User: The target is a DUF4440 domain-containing protein from Rhodobacterales, possibly just one domain of it: METSMIFPLRSCAVVAFSAIATFAQAGAPDDIAARNSQFETAFNSGNASGVAALYTPDAVVMPPSAAPIEGREGISALWQSFIDAGAADLHLVRSDLEVLGDTANEAGTLSLTVPDGNGGRATFNGKYIVIWKRLDDVWHLDRDIWNETPSE

The starting design is an 87-residue minibinder: QSLEELFEEFEDLDLAGFIKGFAALLAKYKKKAKEAPDPEEKKYYREEYYRLLKKLRYIGKNQFGSRMINIILAALENKYAIDDDDD

Where do they meet?

Expert: The site spans a target helix carrying L78 and F82, strands carrying V114, F124 and W146, and loops including P63 to A66. The binder faces it with helix 2, helix 4 and the loop before helix 4. All structures and outcomes here are computed, not measured in a lab.

User: Would the binder bind better or worse after I69→S + N78→S?

Expert: Far worse, by prediction. Binder I69 lies against target F82, while N78 touches target G117 and hydrogen-bonds to the D116 backbone. With both shortened to serine, no reliable pose emerges, and either could be responsible.

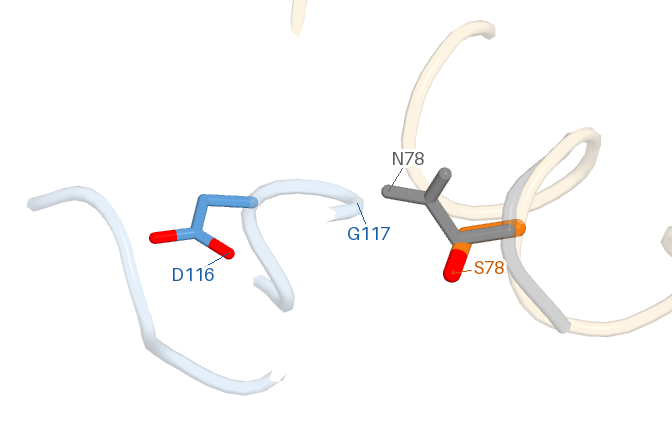
N78→S near target D116 and G117, with the old side chain gray, the new one orange and target residues blue. The close-ups each come from a single predicted structure, whose polar contacts are dashed; the description keeps to bonds found in a majority of the models.

User: Is A75→I likely to harm binding?

Expert: Yes, severe harm is predicted. A75, on helix 4, only grazes target A85, V114 and P115. The candidate has no dependable pose, perhaps because a branched side chain needs more room.

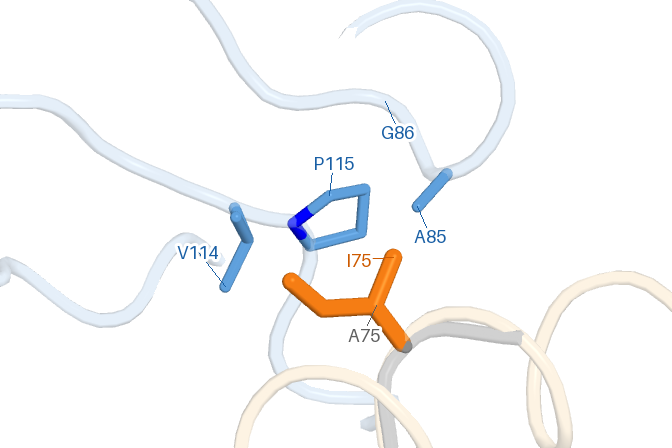
A75→I, overlaid on the reference pose, near target A85, V114 and P115.

User: Consider F64→Y + R67→K. Does it raise, lower or preserve binding?

Expert: It is predicted to preserve it. Tyrosine keeps the binder loop's ring contact with target A66. Lysine, on helix 4, still touches target E148, but loses arginine's salt bridge to it and hydrogen bond to the target's T123 backbone. The starting design remains the reference.

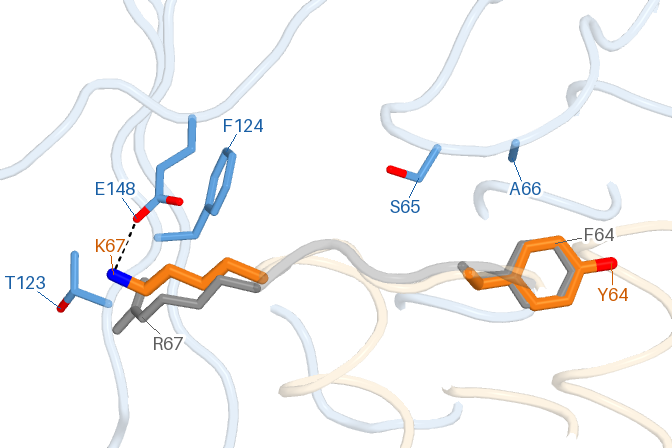
F64→Y + R67→K near target A66, T123 and E148.

User: Is K55→E a gain-of-affinity mutation?

Expert: Yes, predicted affinity improves, and this becomes the reference. Neither residue at this helix 3 position touches the target steadily, so contacts don't explain it. The charge reversal might suit the binder's own lysine-rich helix.

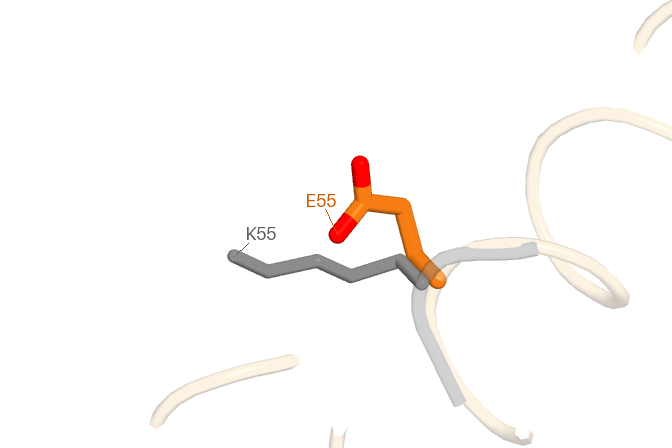
K55→E, with no target residue close enough to draw.

User: Is the R67→N + I72→W candidate worse than the reference?

Expert: Yes, it is modelled as worse, in a different pose. Asparagine gives up target T123 and E148 and touches L78 instead. Binder I72, on helix 4, sits against target F82, A85 and V114; tryptophan loses F82 but reaches P115 and hydrogen-bonds to its backbone. Either mutation could drive the shift.

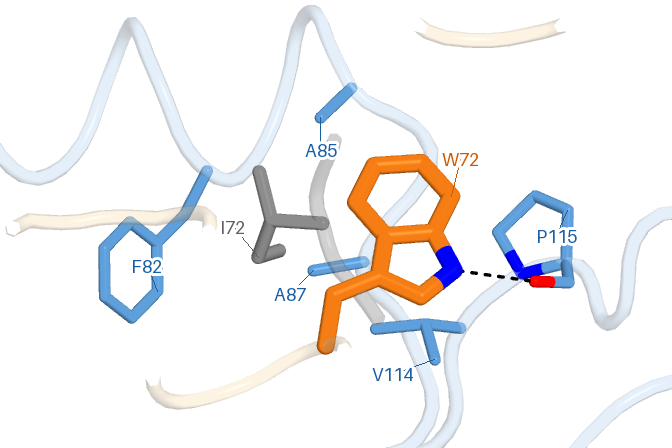
I72→W near target F82, A85, V114 and P115.

User: Would binding be better or worse after I72→L?

Expert: Much worse, the prediction says, with no convincing pose. Leucine is as large and hydrophobic as isoleucine but branches farther out, so the patch at target F82, A85 and V114 seems sensitive to shape.

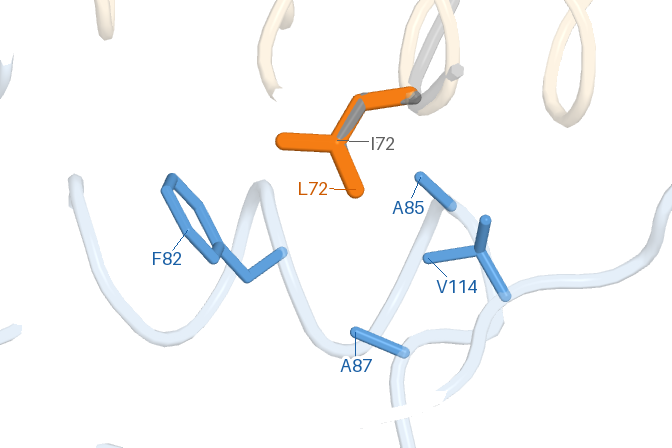
I72→L near target F82, A85 and V114.

User: Is R67→K alone likely to be harmful?

Expert: Yes, the predicted loss is large, and the pose becomes uncertain. Lysine keeps the charge but lacks arginine's broad guanidinium group for engaging target E148 and T123. Yet it is tolerated alongside F64→Y before K55→E, a difference the contacts don't explain.

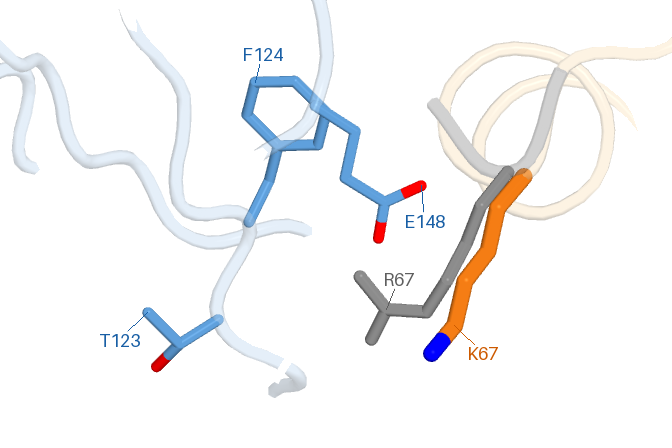
R67→K near target T123, F124 and E148.

User: Consider K79→F. Is binding raised, lowered or preserved?

Expert: Sharply lowered, as computed, with no settled pose. K79, on helix 4, donates a hydrogen bond to the backbone of target D84. A phenyl ring cannot, which may explain the loss.

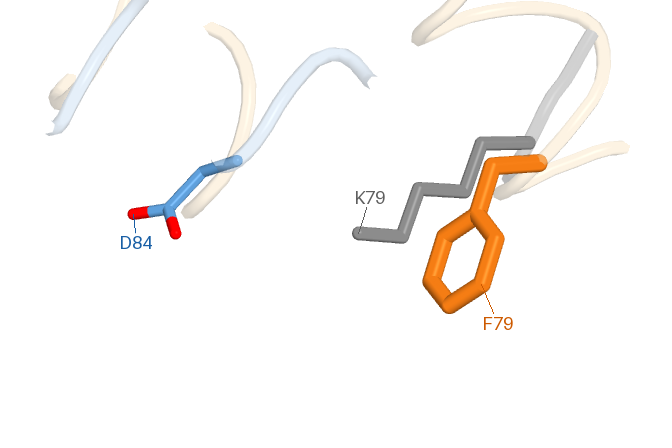
K79→F, overlaid on the reference pose, near target D84.

User: Does A16→P gain affinity?

Expert: Yes, a gain is predicted, making this the new reference. Proline keeps alanine's contacts with target A77 and L78 and adds target I69. Proline often disrupts helices, but this position near the start of helix 2 may accommodate its rigid ring.

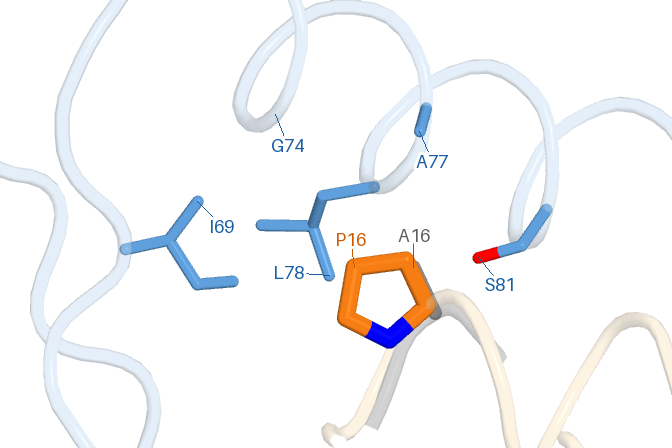
A16→P near target I69, A77 and L78.

User: Is the F64→N candidate worse than the reference?

Expert: Yes, it is predicted to be far worse, and cannot be placed reliably. Binder F64 rests on target A66. Since tyrosine is tolerated in an earlier pair, a small polar side chain probably lacks the surface a ring supplies.

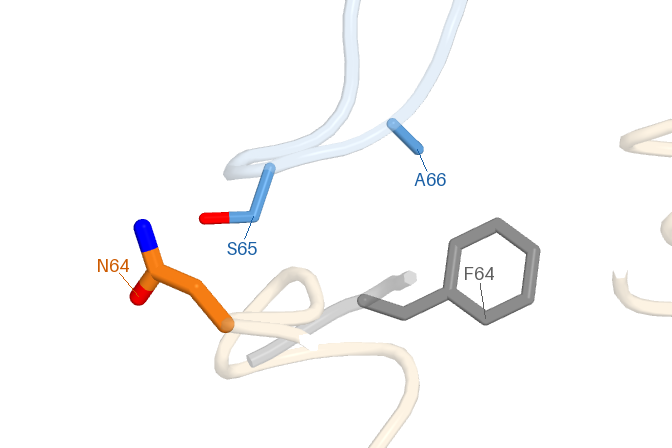
F64→N, overlaid on the reference pose, near target S65 and A66.

User: Would the binder do better or worse with G65→N + I71→L?

Expert: Better, in the model, so both carry forward. In the binder's loop, asparagine keeps glycine's backbone hydrogen bond to target S65. On helix 4, leucine trades isoleucine's packing against target V114 for glancing contact with V114, A122 and F124, and binder I69 loses target F82. These contacts don't explain the gain, and neither mutation can be credited alone.

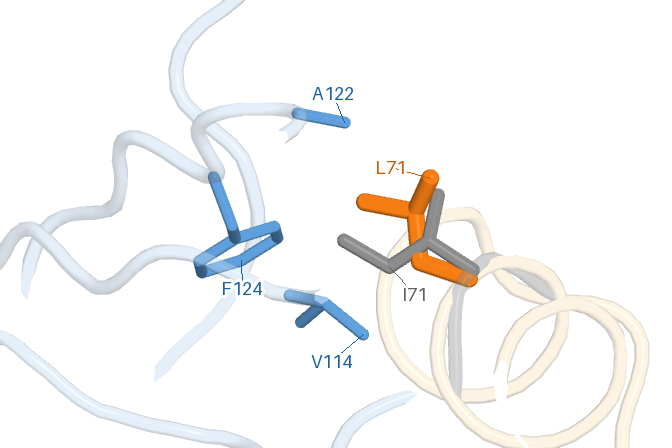
I71→L near target V114, A122 and F124.

User: Is M68→L likely to hurt binding?

Expert: No, it is expected to be neutral. Like methionine, leucine at this helix 4 position nestles against target F82, F124 and W146, and binder I69 regains target F82. This aromatic cluster seems to accept either hydrophobic side chain. The reference keeps methionine.

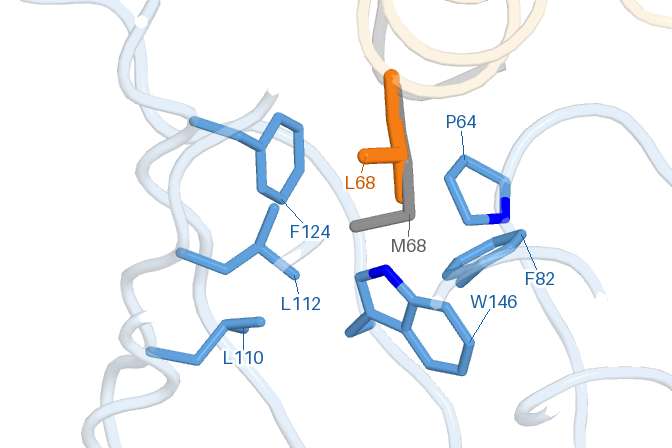
M68→L near target F82, F124 and W146.

User: Consider S66→F. Does it raise, lower or preserve binding?

Expert: It greatly lowers predicted binding, leaving no trustworthy pose. Binder S66 lies against target P64 just before helix 4, where a large ring may not fit.

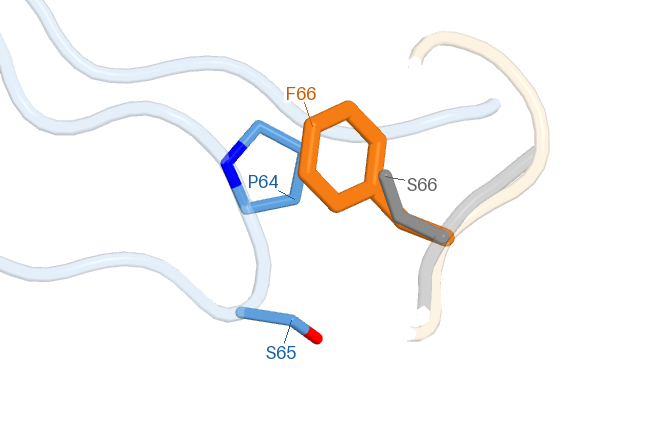
S66→F near target P64 and S65.

User: Is S66→P a gain-of-affinity mutation?

Expert: No, predicted affinity falls steeply, again without a clear pose. Proline is compact, so bulk cannot be the whole story beside target P64. Both replacements remove serine's hydroxyl, which might cap helix 4.

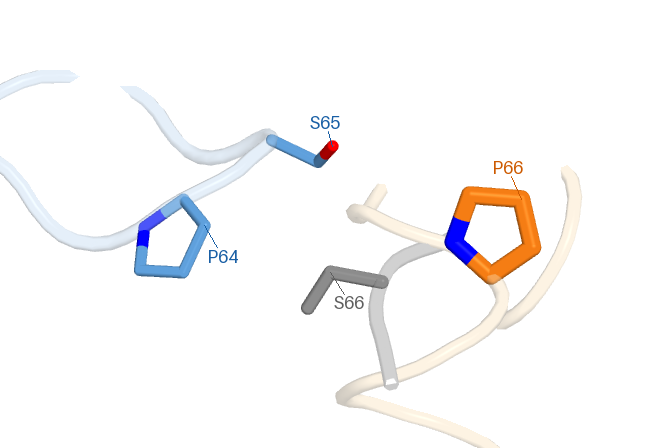
S66→P, overlaid on the reference pose, near target P64 and S65.

User: Is the L15→M + I19→R candidate worse than the reference?

Expert: Yes, far worse by prediction, with no secure pose. On helix 2, L15 meets target P63, A66 and L78, and I19 meets target S81 and F82. Placing a charge on this largely nonpolar surface is a plausible cause, but methionine may contribute.

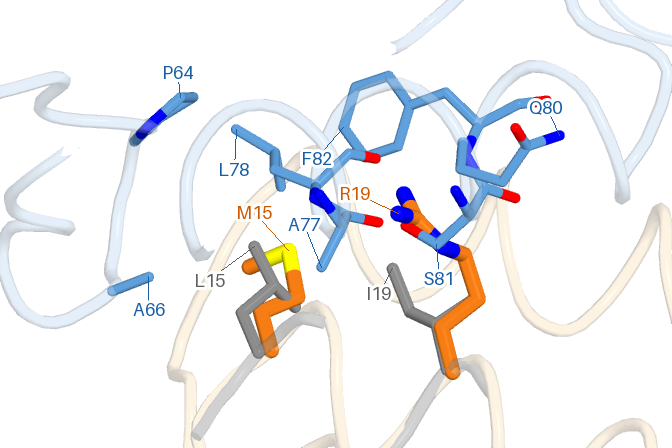
L15→M + I19→R, overlaid on the reference pose, near target A66, L78, S81 and F82.

User: Would binding be better or worse after K20→S?

Expert: Neither, it is expected to be similar. This helix 2 position makes no lasting target contact as lysine or serine, and the reference stands.

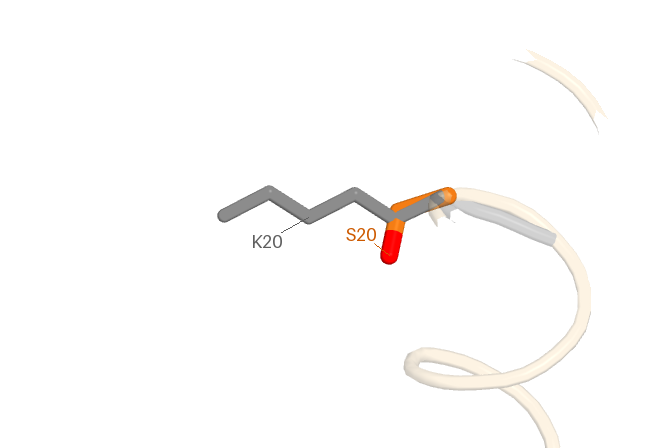
K20→S, with no target residue close enough to draw.

User: Is P16→V + R67→H likely to be harmful?

Expert: No, it is predicted to be neutral and isn't kept. Valine holds target A77 and L78 but loses target I69. Histidine loses the salt bridge yet touches target E148 and F124. Elsewhere, binder L15 loses target L78 and binder I69 regains F82. Neither the salt bridge nor the contact with target I69 appears indispensable, though the mutations could offset each other.

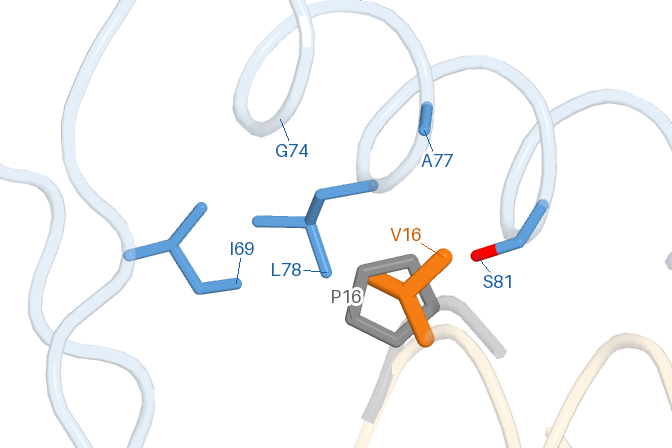
P16→V near target I69, A77 and L78.

User: Consider K61→R + M68→L. Is binding raised, lowered or preserved?

Expert: Preserved, as modelled, so the reference stays. Position 61, on helix 3, has no steady target contact either way. Leucine again matches methionine against target F82, F124 and W146, and binder I69 again meets F82.

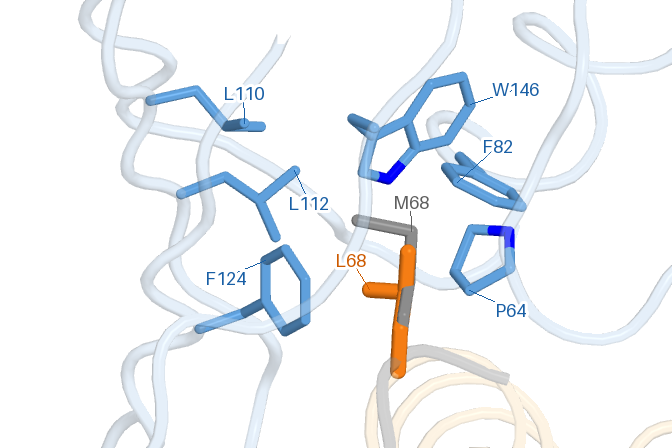
M68→L near target F82, F124 and W146.

User: Which design is best overall?

Expert: The one carrying A16→P + K55→E + G65→N + I71→L, with a confidently modelled interface and far better predicted binding than the start: QSLEELFEEFEDLDLPGFIKGFAALLAKYKKKAKEAPDPEEKKYYREEYYRLLKELRYIGKNQFNSRMINLILAALENKYAIDDDDD

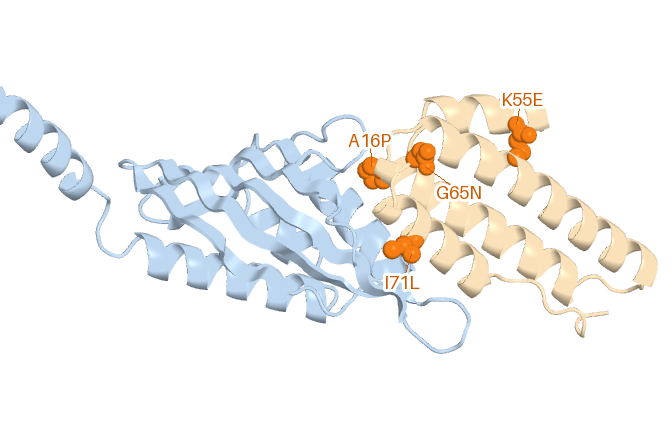
The final complex, with the target pale blue, the binder pale orange and the changed side chains as orange spheres.

User: What does this target want from a binder?

Expert: The predictions favor a closely fitted hydrophobic face. On binder helix 2, that means L15, a compact residue such as proline at 16, and I19, covering target A77, L78 and F82. On helix 4, it means methionine or leucine at 68 against target F82, F124 and W146, isoleucine at 72, and L76 against target A85.

In the binder's loop, they favor an aromatic ring at 64, serine at 66 and a backbone hydrogen bond from 65 to target S65. At the polar edge, binder K79 meets the target's D84 backbone, and arginine is the safest choice at 67, facing target E148. Away from the interface, they prefer glutamate to lysine at 55.

They discourage extra bulk at 75, leucine at 72, asparagine at 64, and phenylalanine at 79. The evidence against serines at 69 and 78, arginine at 19 and tryptophan at 72 is less direct, since each appears only in a pair.